# Side-chain swaps in a nanobody designed against Immunity protein 50

The nanobody covers a patch of strands and adjoining loops on Immunity protein 50 from Flavobacteriales, where hydrophobic side chains lie among polar and charged ones. All structures here are computed, and each effect on binding is a model's judgment of the interface, not a measurement.

Target sequence: MKMNLSELILERKISDIKIGDNLNHNIEIIKEEEGDIPCIAGFYIRDYFFEIIVAKGIVVGIQFDFQYETRELSFLKFGDVEIVLSENTSLKNFKNFLDKVDIEFETVESKLESTKVILKKSNSSFYFDDENFKLFKLRVF

Starting nanobody: EVQLVESGGGLVQAGGSLRLSCVASGITLSPYWVAWYRQPPGNERDWVATIIVRILDYADSVKGRFTVSRDNAKNTLYLQMNSLEPEDTATYYCWDDEYNIWGQGTLVTVSS

Modelled complex:
């Protein structure tokens, strides 16, 4: 089943979890191991594993790890244009997609860890590995 | 050069206060997630305090005694430490989420 990540970018939510809301106790959340402060907890939507960043009971961020996501079923869609997001998505192809759909972005290069493509209007960061330039993480605050 | 530099550590008597600073250079401190950690001698690094978005959060052991803050104009993260106890003795590190980088640390020693 395909996973449309546009909702996360555009509305800062996925399913019934929204950034800025109190953590909903009716959602089954698999806590990570002790020592993650603020808490990073995981949850599943249709077999997709998402992580939430929680501080003082409030959802402050949502992230998705593309390392080991081999299904090639996650995507962004704006209008009729879409891009598959996976561990095989290259920085170049992603930036070309953003240009095609006329979405403003900033690229922040780092010799230390990763290259970030930041969608300022949505507080979304896409992280690309500095060695192979492949997508490994999406984080929304 | 991209780096975080902590300062303000030193020797202080129990009950005393210190203010730590972490200055970023070569980058702007993350507007979203920055934190203080500490590593007591011979132990693992422990979380102390976080600014994430607009939320300030603290380890239980320092609540009410420590205050984290930032000055964006100076590209600096602060940790005000009051009512210091010997168990607060540690090397204190700042951390920046945007680049997942750490400072070199500043040593705080609290004597009885």
């Amino acid at each position: 089943m395909k996973m449309n990540l546009s909702e996360l970018i555009l509305e800062r939510k996925i399913s019934d979890i929204k950034i800025g809301d109190n953590l909903n106790h009716n959602i089954e959340i698999i806590k990570e191991e002790e020592g993650d402060i603020p808490c990073i907890a995981g949850f599943y939507i249709r077999d997709y594993f998402f992580e939430i960043i929680v501080a003082k009971g409030i959802v402050v961020g949502i992230q998705f790890d593309f390392q080991y996501e081999t299904r090639e079923l996650s995507f962004l869609k704006f209008g009729d244009v879409e891009i598959v997001l996976s561990e095989n998505t290259s920085l170049k192809n992603f930036k070309n997609f953003l240009d095609k759909v006329d979405i403003e972005f900033e690229t922040v290069e780092s010799k230390l860890e990763s290259t970030k493509v930041i969608l300022k209007k949505s507080n979304s960061s896409f992280y690309f590995d500095d060695e192979n330039f492949k997508l490994f993480k999406l984080r929304v605050f | 050069e991209v780096q975080l530099v902590e300062s303000g550590g030193g020797l202080v008597q129990a009950g005393g206060s210190l203010r730590l600073s972490c200055v970023a250079s070569g980058i702007t401190l993350s507007p979203y997630w920055v934190a203080w950690y500490r590593q007591p001698p011979g132990n693992e690094r422990d979380w102390v305090a976080t600014i994430i978005v607009r939320i300030l959060d603290y380890a239980d052991s320092v609540k009410g005694r420590f205050t984290v803050s930032r000055d964006n104009a100076k590209n600096t993260l602060y940790l005000q430490m009051n009512s210091l106890e010997p168990e607060d003795t540690a090397t204190y590190y700042c951390w920046d989420d945007e680049y997942n980088i750490w400072g070199q640390g500043t040593l705080v020693t609290v004597s009885s």

Residues are numbered sequentially along each chain, not by an antibody scheme. Every swap is in the binder, and each variant is built on and compared with the running best.

## 1. Tyr32Leu

In CDR1, Tyr32 hydrogen-bonds to target Asn123 and rests against it and target Phe141. Leucine here is predicted to be damaging. The model finds no reliable placement for this variant, but leucine's inability to form a side-chain hydrogen bond is a plausible cause.

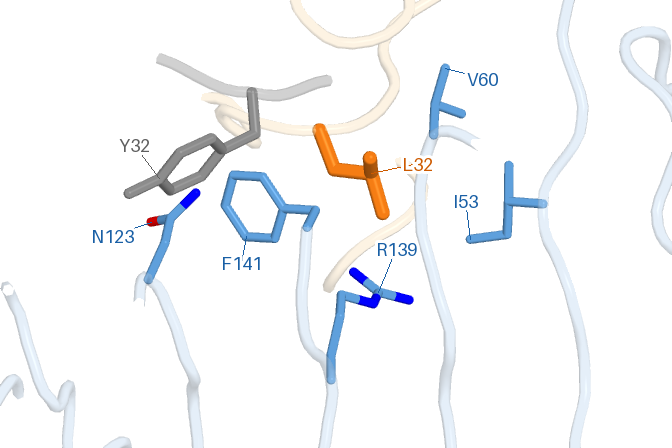
Tyr32Leu, with the old side chain gray, the new one orange, and target residues including Asn123 and Phe141 blue. Dashes in these pictures mark polar contacts in a single prediction; the text follows the consensus of the predictions, so the two can differ.

## 2. Tyr32His

Histidine replaces the same tyrosine beside target Asn123 and Phe141. The swap is predicted to be tolerated, without gain, so the starting design stays. Histidine keeps the hydrogen bond and the Phe141 contact, suggesting that one polar ring can stand in for another, although binder Ile52 loses touch with Phe141.

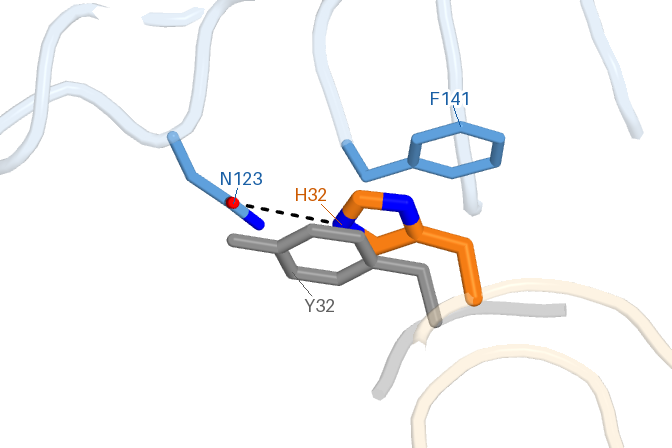
Tyr32His beside target Asn123 and Phe141.

## 3. Tyr32Asn

A small amide takes over from the ring that meets target Asn123 and Phe141. This variant is more likely to bind, by the model, and becomes the running best. Asn32 still bonds to Asn123 and touches Phe141, while binder Thr50 gains a hydrogen bond to the backbone of target Ile37. The shorter side chain may let the binder settle more snugly.

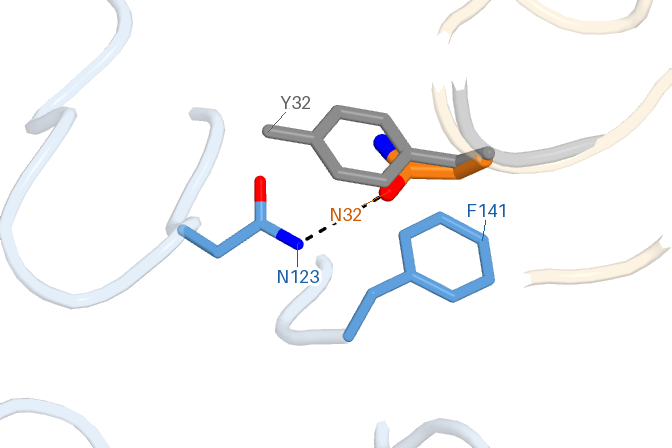
Tyr32Asn with target Asn123 and Phe141.

## 4. Asn32Phe/Asp97Val

Binder Asn32 bonds to target Asn123, and Asp97 in CDR3 forms a salt bridge with target Arg139. Making both hydrophobic is predicted to destabilize the complex. Phe32 lies against target Asn123 and Phe141 without a hydrogen bond, Val97 has no consistent partner, and the binder shifts. Either lost polar interaction could be responsible.

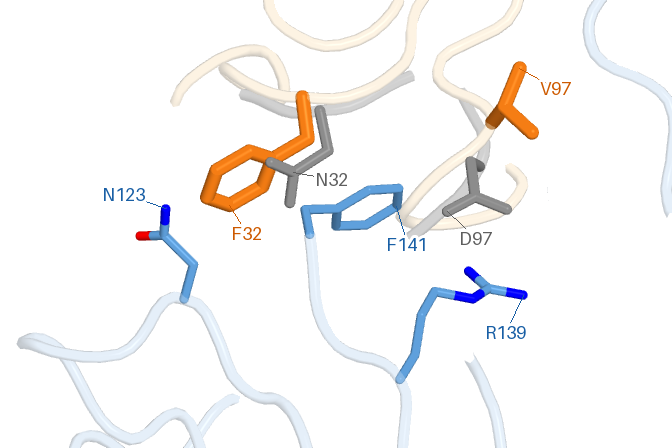
Asn32Phe/Asp97Val with target Asn123, Arg139 and Phe141.

## 5. Tyr99Gln

Tyr99 in CDR3 leans on target Val108 and Ser110. Glutamine is predicted to be harmless but no better, and is not carried forward. It hydrogen-bonds to Ser110, which may offset the lost ring packing.

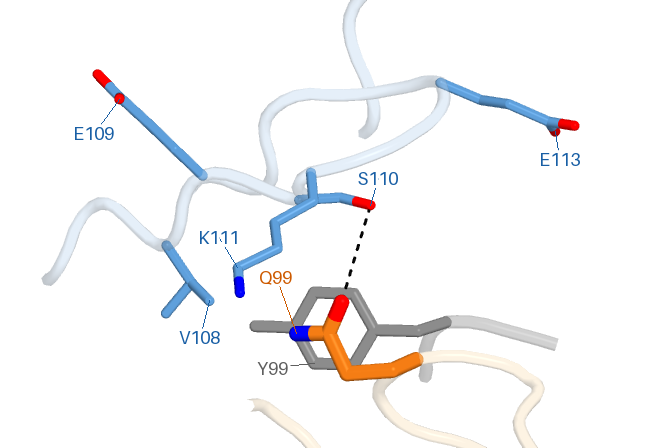
Tyr99Gln near target Val108, Ser110 and Lys111.

## 6. Asp57Ser/Asp97Lys

Asp57 in CDR2 lies against target Lys56, while binder Asp97 pairs with target Arg139. By the model, the double variant is less likely to bind. Ser57 touches target Ile37 instead, Lys97 finds no lasting contact, and the binder moves, losing its Thr50 hydrogen bond. Replacing Arg139's partner with a like charge is a likely cost, though the swaps are not separated here.

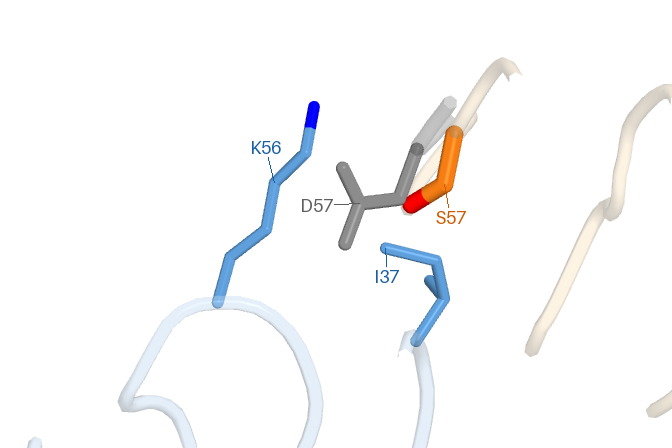
Asp57Ser with target Ile37 and Lys56.

## 7. Arg54Gly/Asp97Asn

Arg54 in CDR2 has no regular target contact, whereas binder Asp97 holds the salt bridge to target Arg139. Together the swaps are predicted to be advantageous, and both enter the running best. Asn97 hydrogen-bonds to Arg139, and Gly54 remains unengaged. Binder Trp33 gains contacts with target Ile40 and Arg139, although binder Ile55 and Tyr99 lose some packing. A neutral partner for Arg139 appears sufficient, but neither swap can be credited alone.

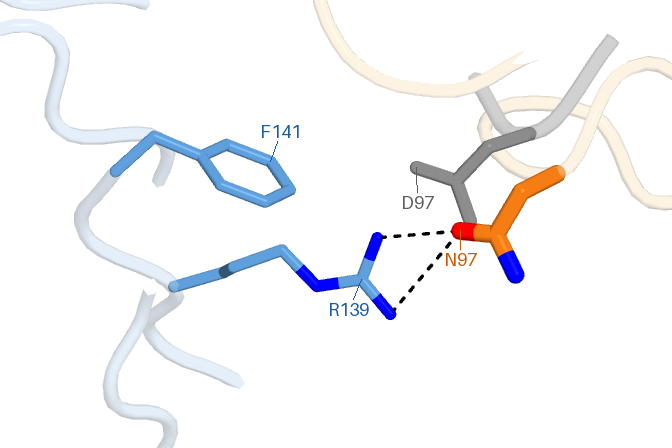
Asp97Asn beside target Arg139 and Phe141.

## 8. Val53Met

Val53 in CDR2 sits against target Val60 and Phe141. With methionine, the design is about as likely to bind, by the model, and valine stays. The longer side chain reaches the same partners, so its extra bulk seems to add little.

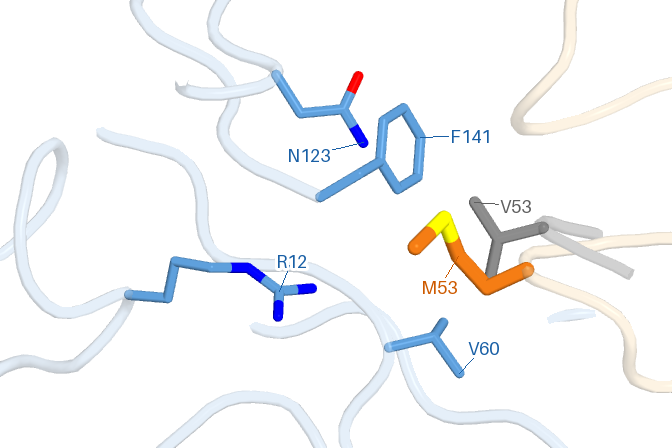
Val53Met among target Arg12, Val60, Asn123 and Phe141.

## 9. Trp33Asp

Trp33 in CDR1 spreads across target Pro38, Ile40, Ile53, Arg139 and Phe141. Aspartate is predicted to be severely damaging. No dependable binding geometry emerges, probably because a small charged group cannot cover this largely nonpolar surface as the broad indole ring does.

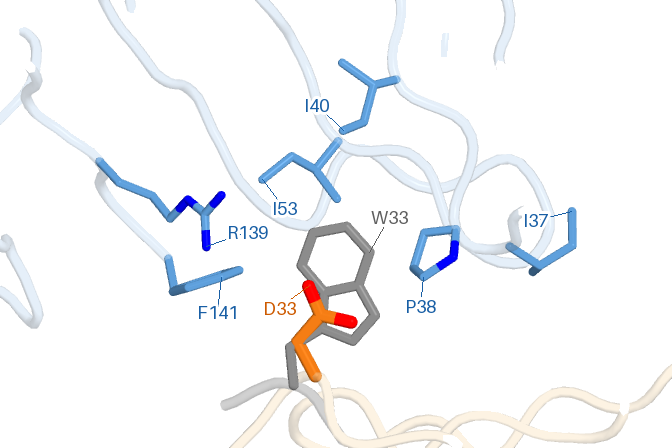
Trp33Asp laid onto the earlier design's pose, with target Pro38, Ile40, Ile53, Arg139 and Phe141.

## 10. Trp33Phe/Leu56Glu

This variant alters the same tryptophan along with CDR2's Leu56, whose backbone hydrogen-bonds to target Lys56. The pair is predicted to be harmful. Phe33 meets target Cys39, Ile53 and Phe141 but misses Pro38, Ile40 and Arg139, and Glu56 only grazes target Lys56. The smaller ring, the missing backbone bond or both may explain the decline.

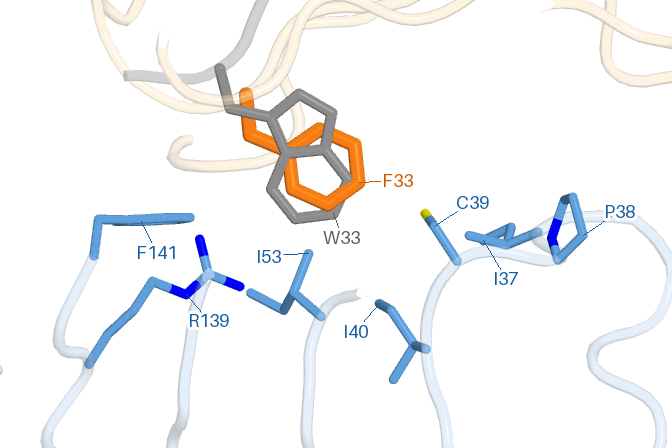
Trp33Phe among target Pro38, Cys39, Ile40, Ile53, Arg139 and Phe141.

## 11. Leu56Phe

Binder Leu56, with its backbone bond to target Lys56, now changes alone. Phenylalanine is predicted to be tolerated, leaving the running best unchanged. The bond persists, consistent with an interaction that needs the main chain in place more than it needs leucine itself.

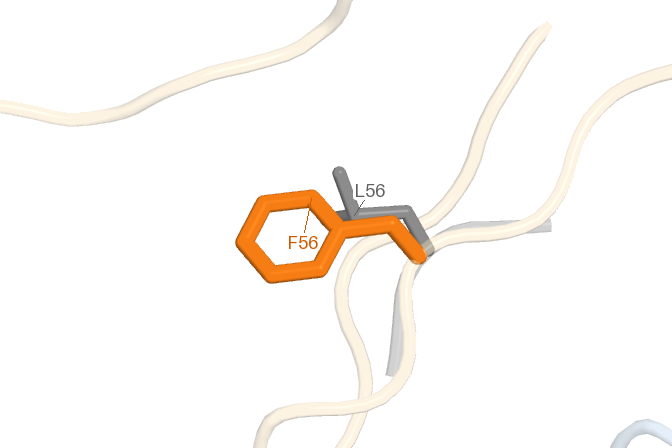
Leu56Phe, with no target residue near enough to be drawn.

## 12. Asn32Gly/Trp33Tyr

Neighbouring CDR1 residues change together: Asn32, bonded to target Asn123, and Trp33, lying over the patch around target Pro38 and Ile53. The combination is predicted to destabilize the complex greatly. The model cannot place the binder with confidence, so any explanation rests on chemistry: glycine has no side chain to bond with and may loosen the loop, while tyrosine covers less surface than tryptophan.

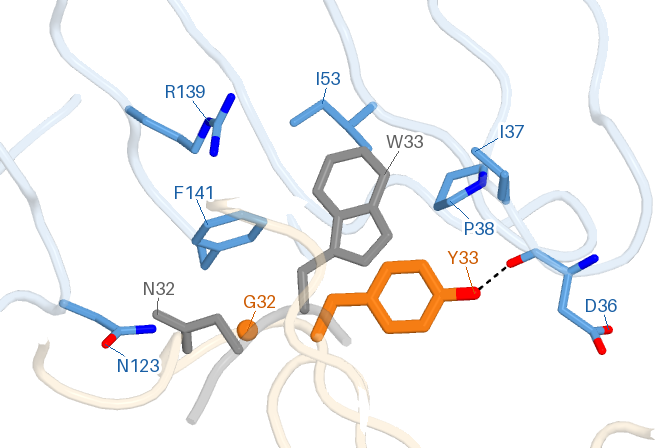
Asn32Gly/Trp33Tyr with target Pro38, Ile53, Asn123, Arg139 and Phe141.

## 13. Asn32Asp/Asp57Glu

Binder Asn32 engages target Asn123 and Phe141, and binder Asp57 touches target Lys56. The model makes this variant less likely to bind. Asp32 keeps Phe141 but drops the Asn123 bond, while Glu57 adds contact with target Ala55 and a hydrogen bond to the Lys56 backbone. Binder Thr50 also leaves target Pro38. The losses may outweigh the gains, though each swap's share is unknown.

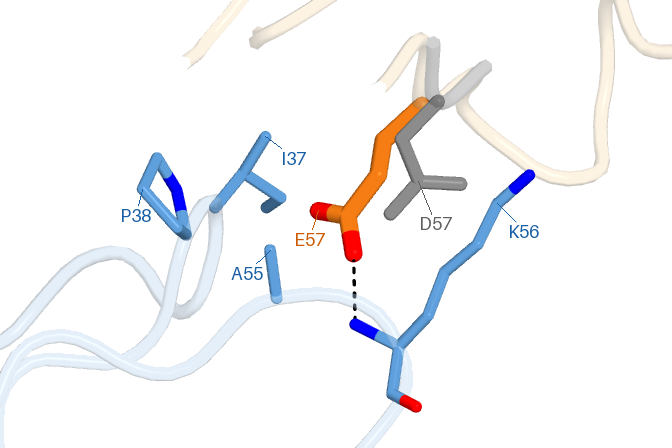
Asp57Glu near target Ile37, Pro38, Ala55 and Lys56.

## 14. Asp57Val

The binder aspartate resting on target Lys56 becomes a small hydrophobic residue. This swap is predicted to be helpful and joins the running best. Val57 touches both Lys56 and target Asp36. The binder framework also engages Asp36, with Trp47 packing against it and Lys63 forming a salt bridge, although binder Asp60 brings a like charge close. Removing a negative charge plausibly eases the approach to this target aspartate.

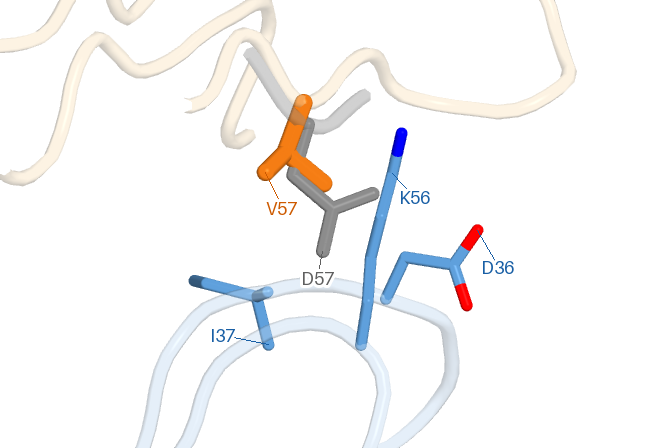
Asp57Val with target Asp36, Ile37 and Lys56.

## 15. Ile52Val/Asn100Gln

Ile52 in CDR2 contacts target Pro38, Val60 and Phe141, while Asn100 in CDR3 has no persistent partner. The swaps are predicted to be damaging. Val52 falls short of Phe141, Gln100 stays unengaged, and binder Val57 and Lys63 lose target Asp36. Reduced hydrophobic packing is a reasonable explanation, but an indirect effect of Gln100 cannot be excluded.

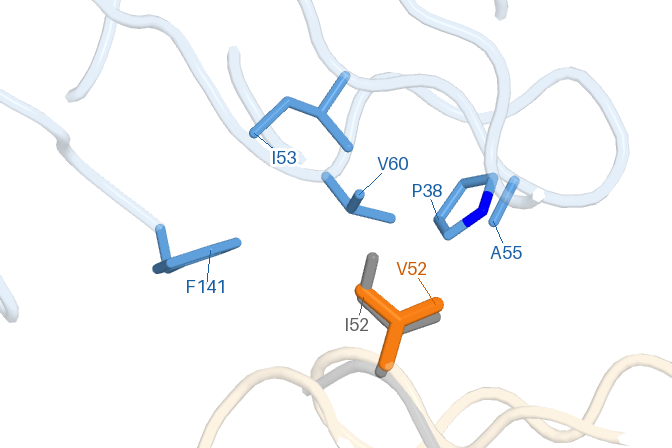
Ile52Val among target Pro38, Val60 and Phe141.

## 16. Asn97Leu

Binder Asn97 hydrogen-bonds to target Arg139. With leucine there, the design is far less likely to bind, by the model. Leu97 merely brushes the arginine, and binder Val57 and Lys63 part from target Asp36. Since leucine is roughly similar in shape, the missing polar group is the likely problem.

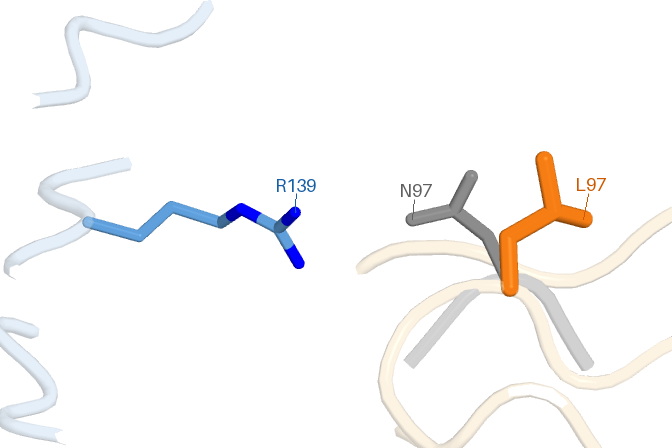
Asn97Leu beside target Arg139.

## 17. Asn97Lys

Lysine replaces the same amide partner of target Arg139. It is predicted to destabilize the complex. Lys97 makes only glancing contact with target Asp36 and Arg139. New hydrogen bonds from binder Tyr37 to target Asp36 and from binder Thr50 to the target Ile37 backbone apparently fail to offset the lost Arg139 bond and the nearby like charge.

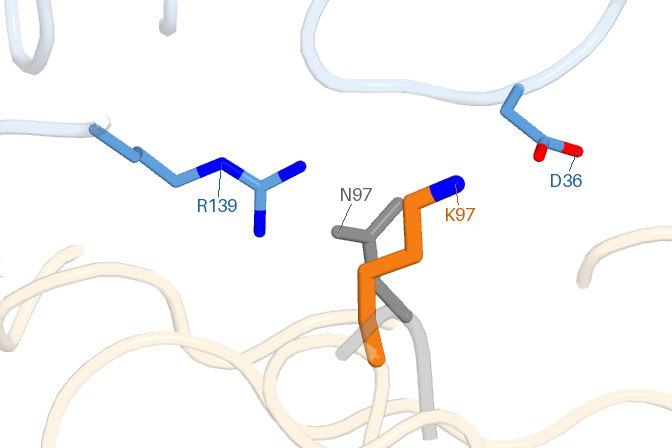
Asn97Lys with target Asp36 and Arg139.

## 18. Thr50Glu

Thr50 in CDR2 rests on target Pro38. Glutamate is predicted to be very harmful. It scarcely contacts the proline, and binder Trp47 loses target Asp36. A longer, charged side chain probably fits poorly against this nonpolar ring.

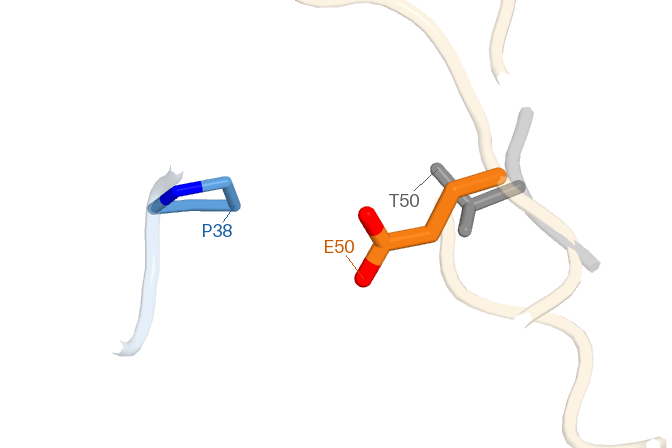
Thr50Glu beside target Pro38.

## What the target wants from a binder

The overall best is variant 14, which carries Tyr32Asn/Arg54Gly/Asp57Val/Asp97Asn. By the model, it is far more likely to bind than the starting design, and its interface is predicted with moderate confidence.

Final nanobody: EVQLVESGGGLVQAGGSLRLSCVASGITLSPNWVAWYRQPPGNERDWVATIIVGILVYADSVKGRFTVSRDNAKNTLYLQMNSLEPEDTATYYCWDNEYNIWGQGTLVTVSS

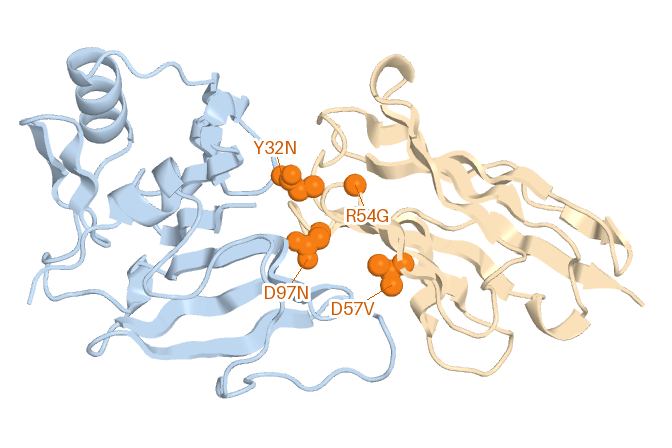
The final complex, with the target pale blue, the binder pale orange and side chains that differ from the start as orange spheres.

The predictions favor a hydrophobic centre, with binder Trp33 over target Pro38, Ile40 and Ile53, binder Ile52 and Val53 against target Val60 and Phe141, and a compact binder Thr50 on target Pro38. Around it they favor small neutral amides, with binder Asn32 bonding to target Asn123 and binder Asn97 to target Arg139. At binder position 57, next to target Asp36 and Lys56, valine is preferred to aspartate.

There is some modelled latitude at binder positions 53, 56 and 99, which accept methionine, phenylalanine and glutamine respectively. The predictions argue against acidic side chains at binder positions 33 and 50, leucine at 32 or 97, and lysine at 97. Less certainly, because those swaps come paired with others, they also disfavor a smaller ring at 33 or a shorter side chain at 52.